# Shaping a minibinder against glucokinase

The target is glucokinase from Gammaproteobacteria: MRFTVPEQGLGVAHLVHVDKRWVSLPGEGGHVDFAPNSEEEAIILEILRAEIGHVSAERVLSGPGLVNLYRAIVKADNRLPENLKPKDITERALADSCTDCRRALSLFCVIMGRFGGNLALNLGTFGGVFIAGGIVPRFLEFFKASGFRAAFEDKGRFKEYVHDIPVYLIVHDNPGLLGSGAHLRQTLGHIL

The starting minibinder is: DDDDDDDDDEEALERLRKLYDDNHIIELTEEQLKNFPEIAEKVQEVAKKRKRRVSDGYLLIYI

Backbone model:
């Protein structure tokens, strides 16, 4: 059995390991509403709704989503955003040469944690959360030092429910193949 | 197979314990992913949780 992995965006799969086989259960978890949990995130949602209408998780958690976060942050401060690509934002954030870019990347990690924790509550995924794809490896140390884990666990009285759920970052053995979506899909297919 | 695993298991457990204790975040290479159920079992042992089978559900986020 195979699961579908989107080429540009946010893919979500619920996996179970039954009888030494991986089974992917159907769903479109990347298209649920973006769920803010801070005043800043609520302001970002308001700005993005005015621009694009329905704001799904994918509209924030993706390469284009990082650009959306950057744009909303700058607009929330009544400034004009630059026309940046996702790579520009990550590079400037890591170089600490753009405060807006660094804030956008920081929020990207926090929102990913919040989203992952929400799905873990819904699905009871005690085995763990895999994070795969090409974006997080670009800022792996930033991600590990980020608010991702705190946001993942920030579930009120249900913090203990998700506290011990490990997060597994799938990294490439050969960085030269990072641009090959077919290679990554083939590797993930071994889970199935 | 089991004979060669004792020394590798102990070293792997120590690395997994450090990563899990520090951040609850564990890096997996493509090669490690092929044997993931064994890794998951060791992670659960390091966390000192009740033994749970690796048949638990998993969430995959691809981004």
């Amino acid at each position: 059995m195979r699961f579908t992995v989107p080429e540009q965006g946010l893919g979500v799969a619920h996996l179970v390991h039954v009888d030494k086989r991986w089974v992917s259960l159907p769903g479109e978890g990347g298209h649920v509403d973006f769920a803010p949990n801070s005043e800043e995130e609520a302001i970002i949602l308001e700005i993005l709704r005015a621009e694009i209408g329905h704001v799904s998780a994918e509209r924030v958690l993706s390469g284009p989503g990082l650009v959306n976060l950057y744009r909303a942050i700058v607009k929330a401060d009544n400034r004009l955003p630059e026309n940046l690509k996702p790579k520009d934002i990550t590079e400037r954030a890591l170089a600490d040469s753009c405060t807006d870019c660094r804030r956008a990347l920081s929020l990207f990690c926090v929102i990913m944690g919040r989203f992952g924790g929400n799905l873990a509550l819904n699905l009871g995924t005690f085995g763990g959360v895999f994070i795969a794809g090409g974006i997080v490896p670009r800022f792996l140390e930033f991600f590990k030092a980020s608010g991702f884990r705190a946001a993942f666990e920030d579930k009120g009285r249900f913090k203990e429910y998700v506290h011990d759920i490990p997060v597994y970052l799938i990294v490439h053995d050969n960085p030269g193949l990072l641009g090959s979506g077919a290679h990554l899909r083939q590797t993930l297919g071994h889970i199935l | 197979d089991d004979d060669d695993d004792d020394d590798d298991d102990e070293e792997a457990l120590e690395r997994l314990r450090k990563l899990y204790d520090d951040n609850h975040i564990i890096e997996l290479t493509e090669e490690q992913l092929k044997n993931f159920p064994e890794i998951a079992e060791k992670v659960q042992e390091v966390a000192k949780k009740r033994k749970r089978r690796v048949s638990d559900g998993y969430l995959l986020i691809y981004i």

All structures and binding effects described here are computed, not measured.

## The second helix and the strands

Round 1 makes the swap I39F, and predicted binding improves over the starting design. Ile39, in the binder's second helix, has no lasting contact with the target, whereas Phe39 rests against target Tyr168. The larger aromatic side chain probably spans a gap that isoleucine cannot. Binder Ser55 also gains a hydrogen bond to the backbone of target Phe126. This variant becomes the baseline, the best design so far, on which new swaps are made.

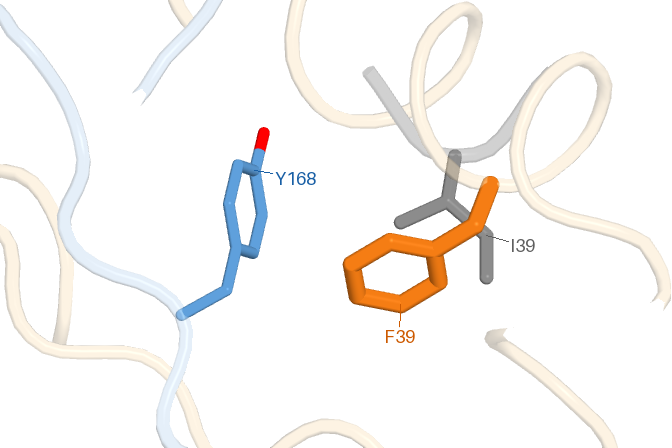
I39F beside target Tyr168, with the old side chain in gray, the new one in orange and the target in blue. The close-ups each come from a single predicted structure, whose polar contacts are dashed; the text goes by what most predictions agree on, which may be fewer bonds.

In round 2, the variant with E27L, V43I and G57P is predicted to bind far less strongly than the baseline. In the binder's first strand, Leu27 trades a salt bridge with target Lys144 for nonpolar contact with target Leu140 and Leu169. In the helix, Ile43 leans on target Tyr168, which valine only grazes. Pro57, opening the second strand, keeps the backbone bond to target Gly127 and meets target Val16 and Thr125. The lost charge pair or proline's rigidity may outweigh these gains, and all three swaps are dropped.

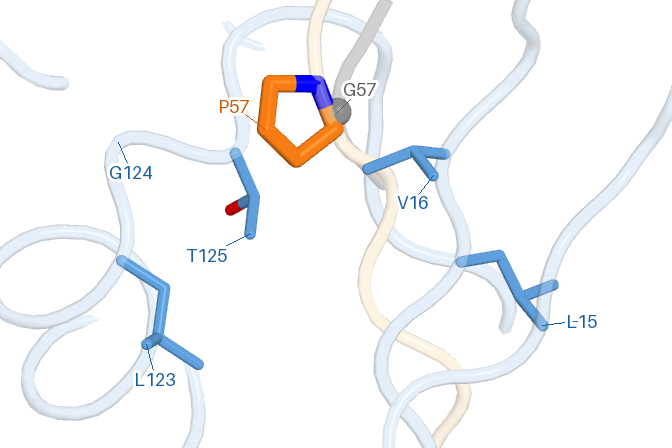
G57P among target Leu15, Val16 and Thr125.

Round 3 combines F36I, V43A and Y62W, and modelled binding trails the baseline by a wide margin. In the baseline, binder Phe36 lies against target Trp22, Phe130 and Tyr168, while binder Tyr62 fits beside target Gly11, Ala132 and Gly133. The variant cannot be placed reliably, so thinner helix packing and an oversized tryptophan are only possible causes. The baseline stands.

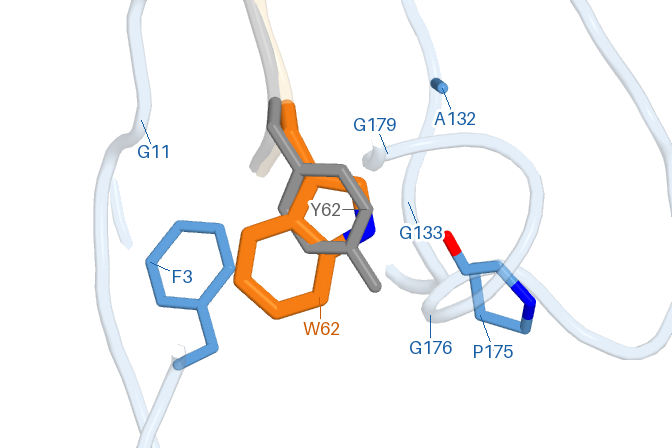
Y62W with target Phe3, Gly11, Ala132 and Gly133.

## The second strand and the loop before it

With D56V in round 4, predicted binding is essentially unaffected. Asp56, in the binder loop before the second strand, touches target His17 and Val18 and shares a backbone hydrogen bond with His17. Valine only brushes this area. Binder Phe36 loses target Trp22 while binder Ile25 gains target Phe148, so losses and gains may cancel. The swap is not kept.

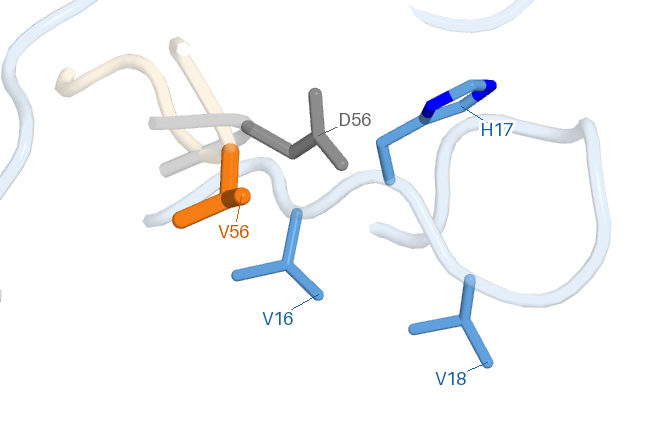
D56V next to target Val16, His17 and Val18.

In round 5, the L60K variant is expected to bind less strongly than the baseline. Like leucine, lysine at this second-strand position contacts target Ala13, Leu15 and Phe130 and keeps the backbone bond to Ala13. These neighbours are nonpolar, so the likely cost is drawing a charge out of water without a partner. Binder Leu59 and Tyr62 also lose touch with target Gly116 and Leu184, respectively. Leu60 stays.

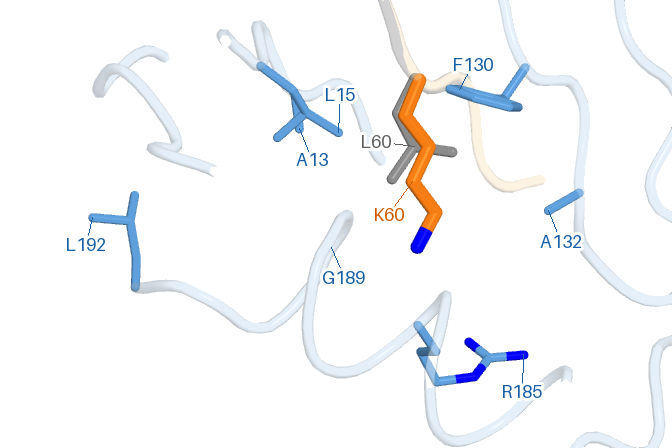
L60K with target Ala13, Leu15 and Phe130.

Computed binding by the D56L variant of round 6 resembles that of the baseline. Leucine keeps the backbone bond to target His17 but gives up aspartate's packing against target His17 and Val18. Together with valine, it suggests that this side chain matters little. The baseline retains Asp56.

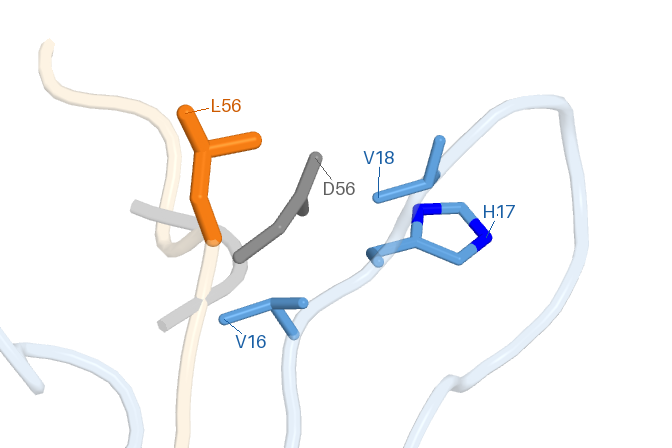
D56L alongside target Val16, His17 and Val18.

## Both strands and their neighbouring loops

Round 7 introduces L28Y, R53W and G57N, and predicted binding suffers badly. In the baseline, binder Leu28 nestles against target Phe130 and Tyr168, binder Arg53 lies on target Phe126 and Tyr161, and binder Gly57 pairs with the backbone of target Gly127. Every swap adds bulk, but no dependable structure emerges to show whether crowding is responsible. None is kept.

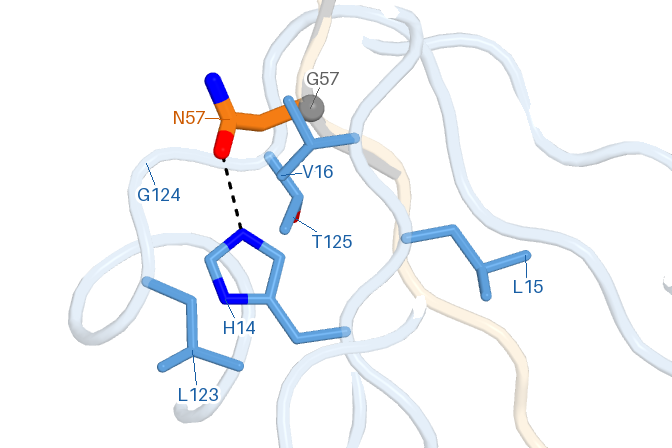
G57N near target His14, Val16, Gly124 and Thr125.

In round 8, the model suggests that the H24R, E27L and Y62F variant binds much less strongly than the baseline. The binder sits differently: Phe62 leaves the tyrosine's site by target Gly11 and Ala132 for one near target Leu119 and Val129. In the loop before the first strand, Arg24 forms salt bridges with target Glu153 and Asp164, but approaches the like charge of target Arg149 and lacks histidine's backbone bond to target Val167. Leu27 again forfeits the bridge to target Lys144. No single swap can be blamed for the rearrangement, and all are discarded.

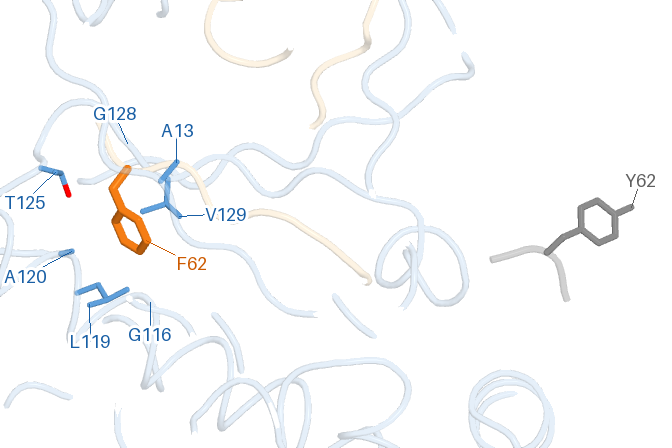
Y62F in superposed binders, with target Gly116, Leu119, Thr125 and Val129.

With L33V, S55Y and I61Y in round 9, expected binding falls far behind the baseline. Before the swaps, binder Leu33 touches target Ile170 and Ile191, binder Ser55 bonds to the backbone of target Phe126, and binder Ile61 sits against target Phe115 and Val129. Tyrosine may be too large and polar for that last site, although the variant's placement is too uncertain to tell. The baseline is unchanged.

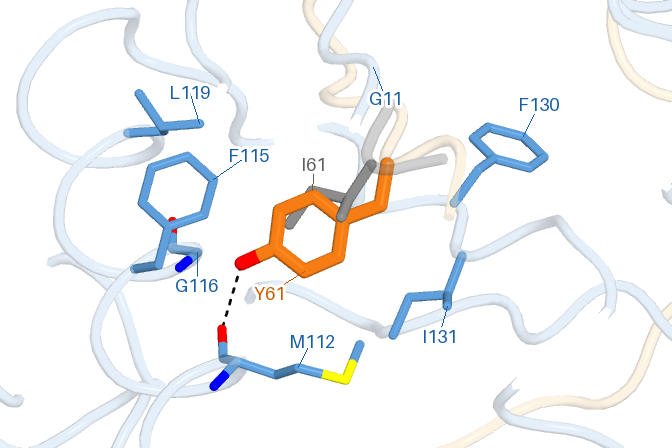
I61Y among target Met112, Phe115 and Leu119.

Round 10 tries H24T, K51L and Y58F, and computed binding drops sharply. Baseline His24 hydrogen-bonds to target Asp164, Tyr58 lies against target Trp22 and Phe130, and Lys51 has no steady partner. Threonine might not reach as far as histidine, and phenylalanine lacks tyrosine's hydroxyl, but no trustworthy complex is available to test either idea. The swaps are set aside.

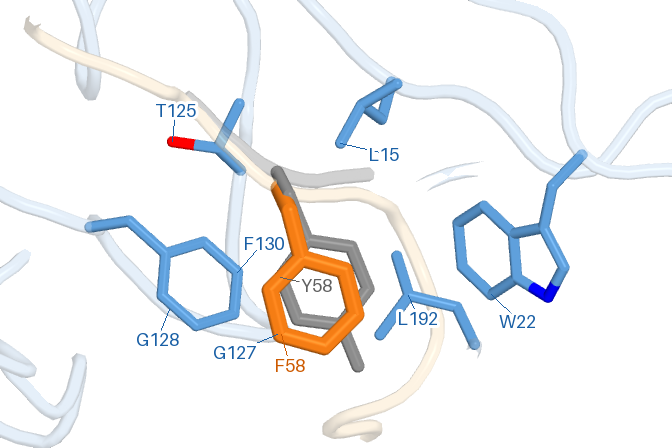
Y58F with target Leu15, Trp22, Gly128 and Phe130.

In round 11, the F36K, R53Q and L60S variant is predicted to bind far more weakly than the baseline. Binder Phe36 and Leu60 both normally cover target Phe130, and polar replacements plausibly suit that surface poorly. Glutamine also shortens the side chain lying on target Phe126 and Tyr161. The new contacts cannot be established, and nothing is carried forward.

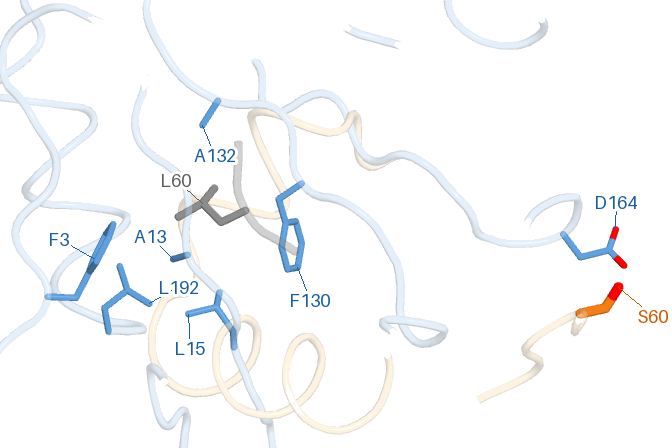
L60S in superposed binders, with target Ala13, Leu15 and Phe130.

Round 12 makes K51L alone, and modelled binding lags far behind the baseline. Neither lysine nor leucine at this loop position holds a steady target contact, yet the binder docks differently. The contacts do not explain why; an exposed nonpolar group may alter the loop's preferred shape. This swap could also account for the result of round 10. Lys51 stays.

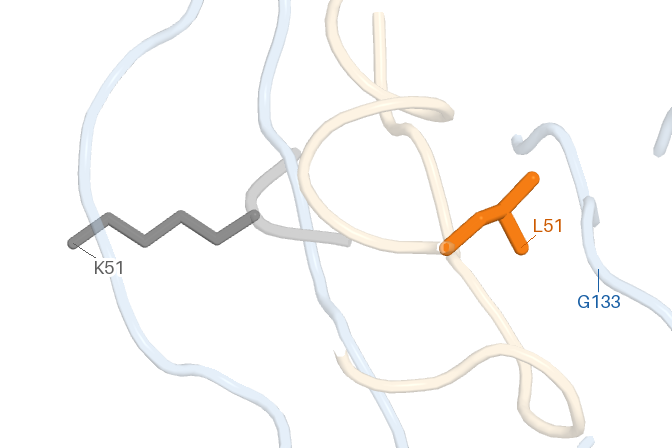
K51L in superposed binders, with target Gly133.

When round 13 combines E27L, L60K and Y62H, predicted binding suffers heavily. The variant has no well-defined position on the target. It removes the partner of target Lys144, repeats the lysine that is unfavorable alone in round 5, and puts a smaller, more polar ring where binder Tyr62 reaches target Leu184 and Leu188. These costs may add up, and the baseline remains.

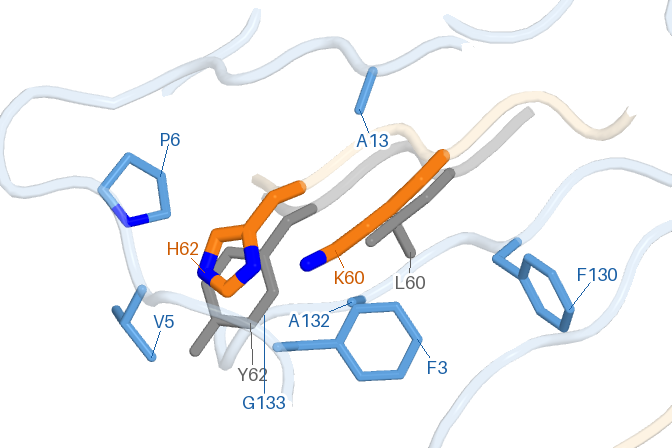
Y62H and L60K with target Phe3, Ala13, Phe130 and Ala132.

## The strands and the helix face

In round 14, the I26L, K34E and G57R variant is predicted to bind far more strongly than the baseline. In the first strand, Leu26 preserves isoleucine's backbone bonds to target Val167 and Leu169 and its contact with target Tyr168. In the helix, Glu34 reaches target Ile191, whereas lysine has no stable contact. Arg57 keeps glycine's backbone bond to target Gly127, while adding packing against target His14 and Thr125 and a hydrogen bond to the backbone of target Gly124.

Elsewhere, binder Arg52 gains a salt bridge with target Glu160, and binder Leu19 and Leu60 meet target Pro166 and Phe3, respectively. Arginine's long chain and polar tip offer an attractive explanation, but no variant isolates it. All three swaps join I39F in the new baseline.

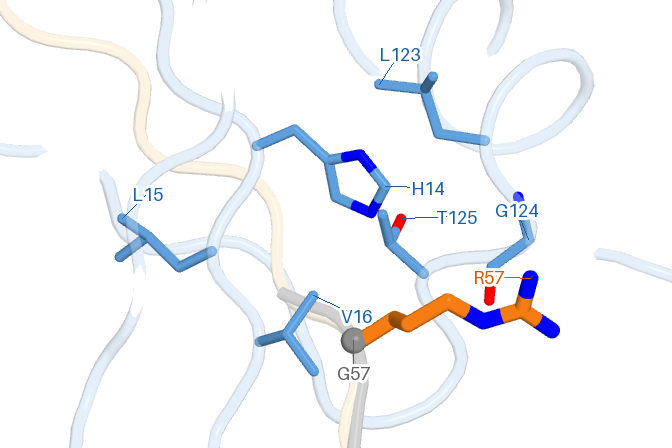
G57R beside target His14, Gly124 and Thr125.

Round 15 brings I25N, L28Y and I63H, and computed binding falls well short of the new baseline. Binder Ile25 normally rests on target Phe148, Arg149 and Leu169, and binder Ile63 tucks among target Leu10, Leu61, Phe108 and Met112. More polar side chains probably fit these largely nonpolar sites badly, and tyrosine may crowd the site of binder Leu28. No reliable complex confirms this, and the swaps are dropped.

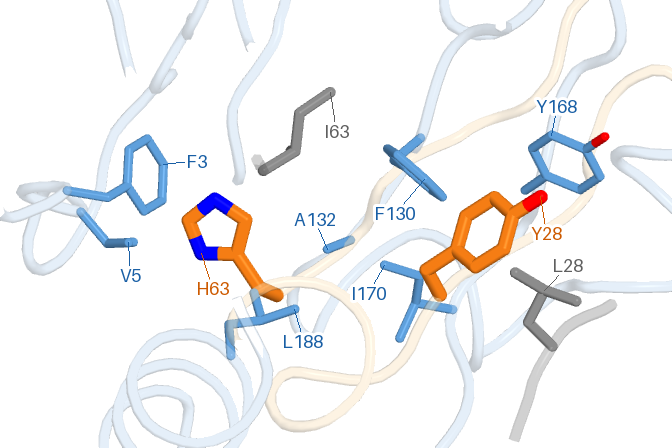
I63H and L28Y in superposed binders, with target Phe3, Phe130, Tyr168 and Ile170.

With E27V, L33F and Y62L in round 16, expected binding declines steeply. Phe33 extends beyond leucine's contacts to target Leu15, Trp22 and Leu188. However, Val27 loses the salt bridge to target Lys144, and Leu62 loses tyrosine's contacts with target Gly133, Leu184 and Leu188. Binder Glu30 also gives up its hydrogen bond to target His172. Broader packing at one site apparently fails to offset the other changes, so the baseline holds.

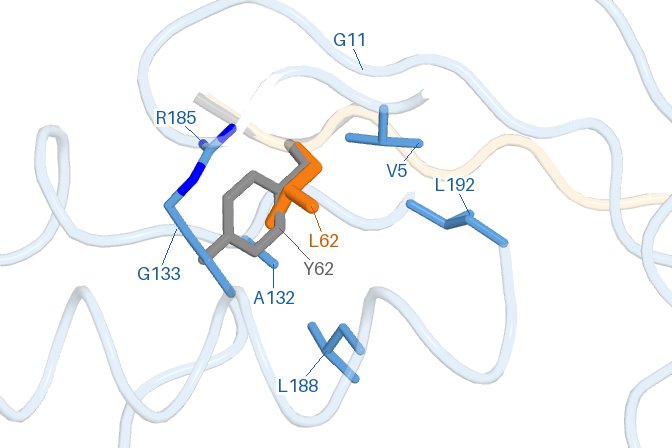
Y62L among target Val5, Gly11, Ala132 and Arg185.

In round 17, the F36L variant is modelled to bind much less strongly than the baseline. Leucine still touches target Phe130 and picks up target Leu184, but loses target Trp22 and Tyr168. Hydrogen bonds from binder Leu28 to target Val171 and from binder Glu30 to target His172 also disappear. Nonpolar character alone seems insufficient here: a broad ring probably fills this aromatic cluster better. Phe36 stays.

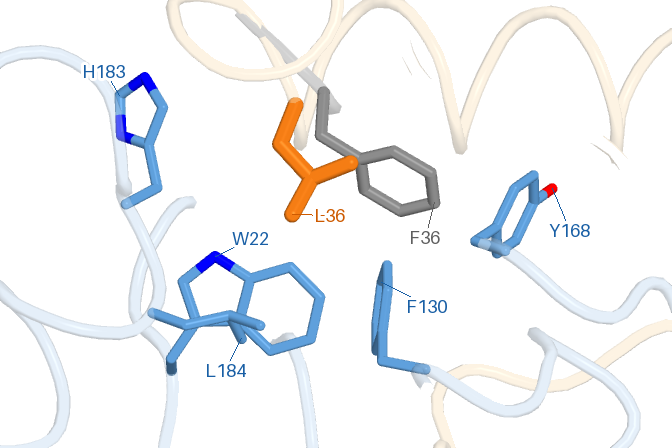
F36L with target Trp22, Phe130, Tyr168 and Leu184.

## The whole interface

The best design carries I26L, K34E, I39F and G57R, and is predicted to bind far better than the start, with a confidently modelled interface. Its sequence is: DDDDDDDDDEEALERLRKLYDDNHILELTEEQLENFPEFAEKVQEVAKKRKRRVSDRYLLIYI

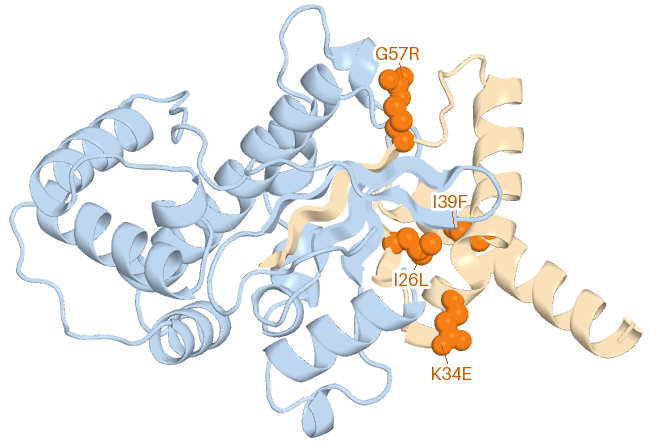
The final complex, with the target pale blue, the binder pale orange and the side chains changed by I26L, K34E, I39F and G57R as orange spheres.

The predictions favor a binder whose two strands pair with the target's backbone, one along target Val167 to Val171 and the other between target Gly11 to Leu15 and Gly127 to Gly134. On these strands they favor aliphatic side chains at binder positions 25, 26, 28, 59, 60, 61 and 63, tyrosines at 58 and 62, and Glu27 opposite target Lys144. Of these, only Leu60 is tested alone.

In the binder's helix, single swaps support phenylalanine at both 36 and 39, against the aromatic patch around target Tyr168. Binder Arg57, Leu26 and Glu34 are favored as a set, while position 56 tolerates aspartate, valine or leucine.

The predictions argue against lysine at binder position 60, losing the ring at 36, and replacing Lys51 with leucine despite its lack of contacts. Less directly, they discourage bulkier or more polar residues at the strands' aliphatic positions, and trading the Glu27 salt bridge for nonpolar contact.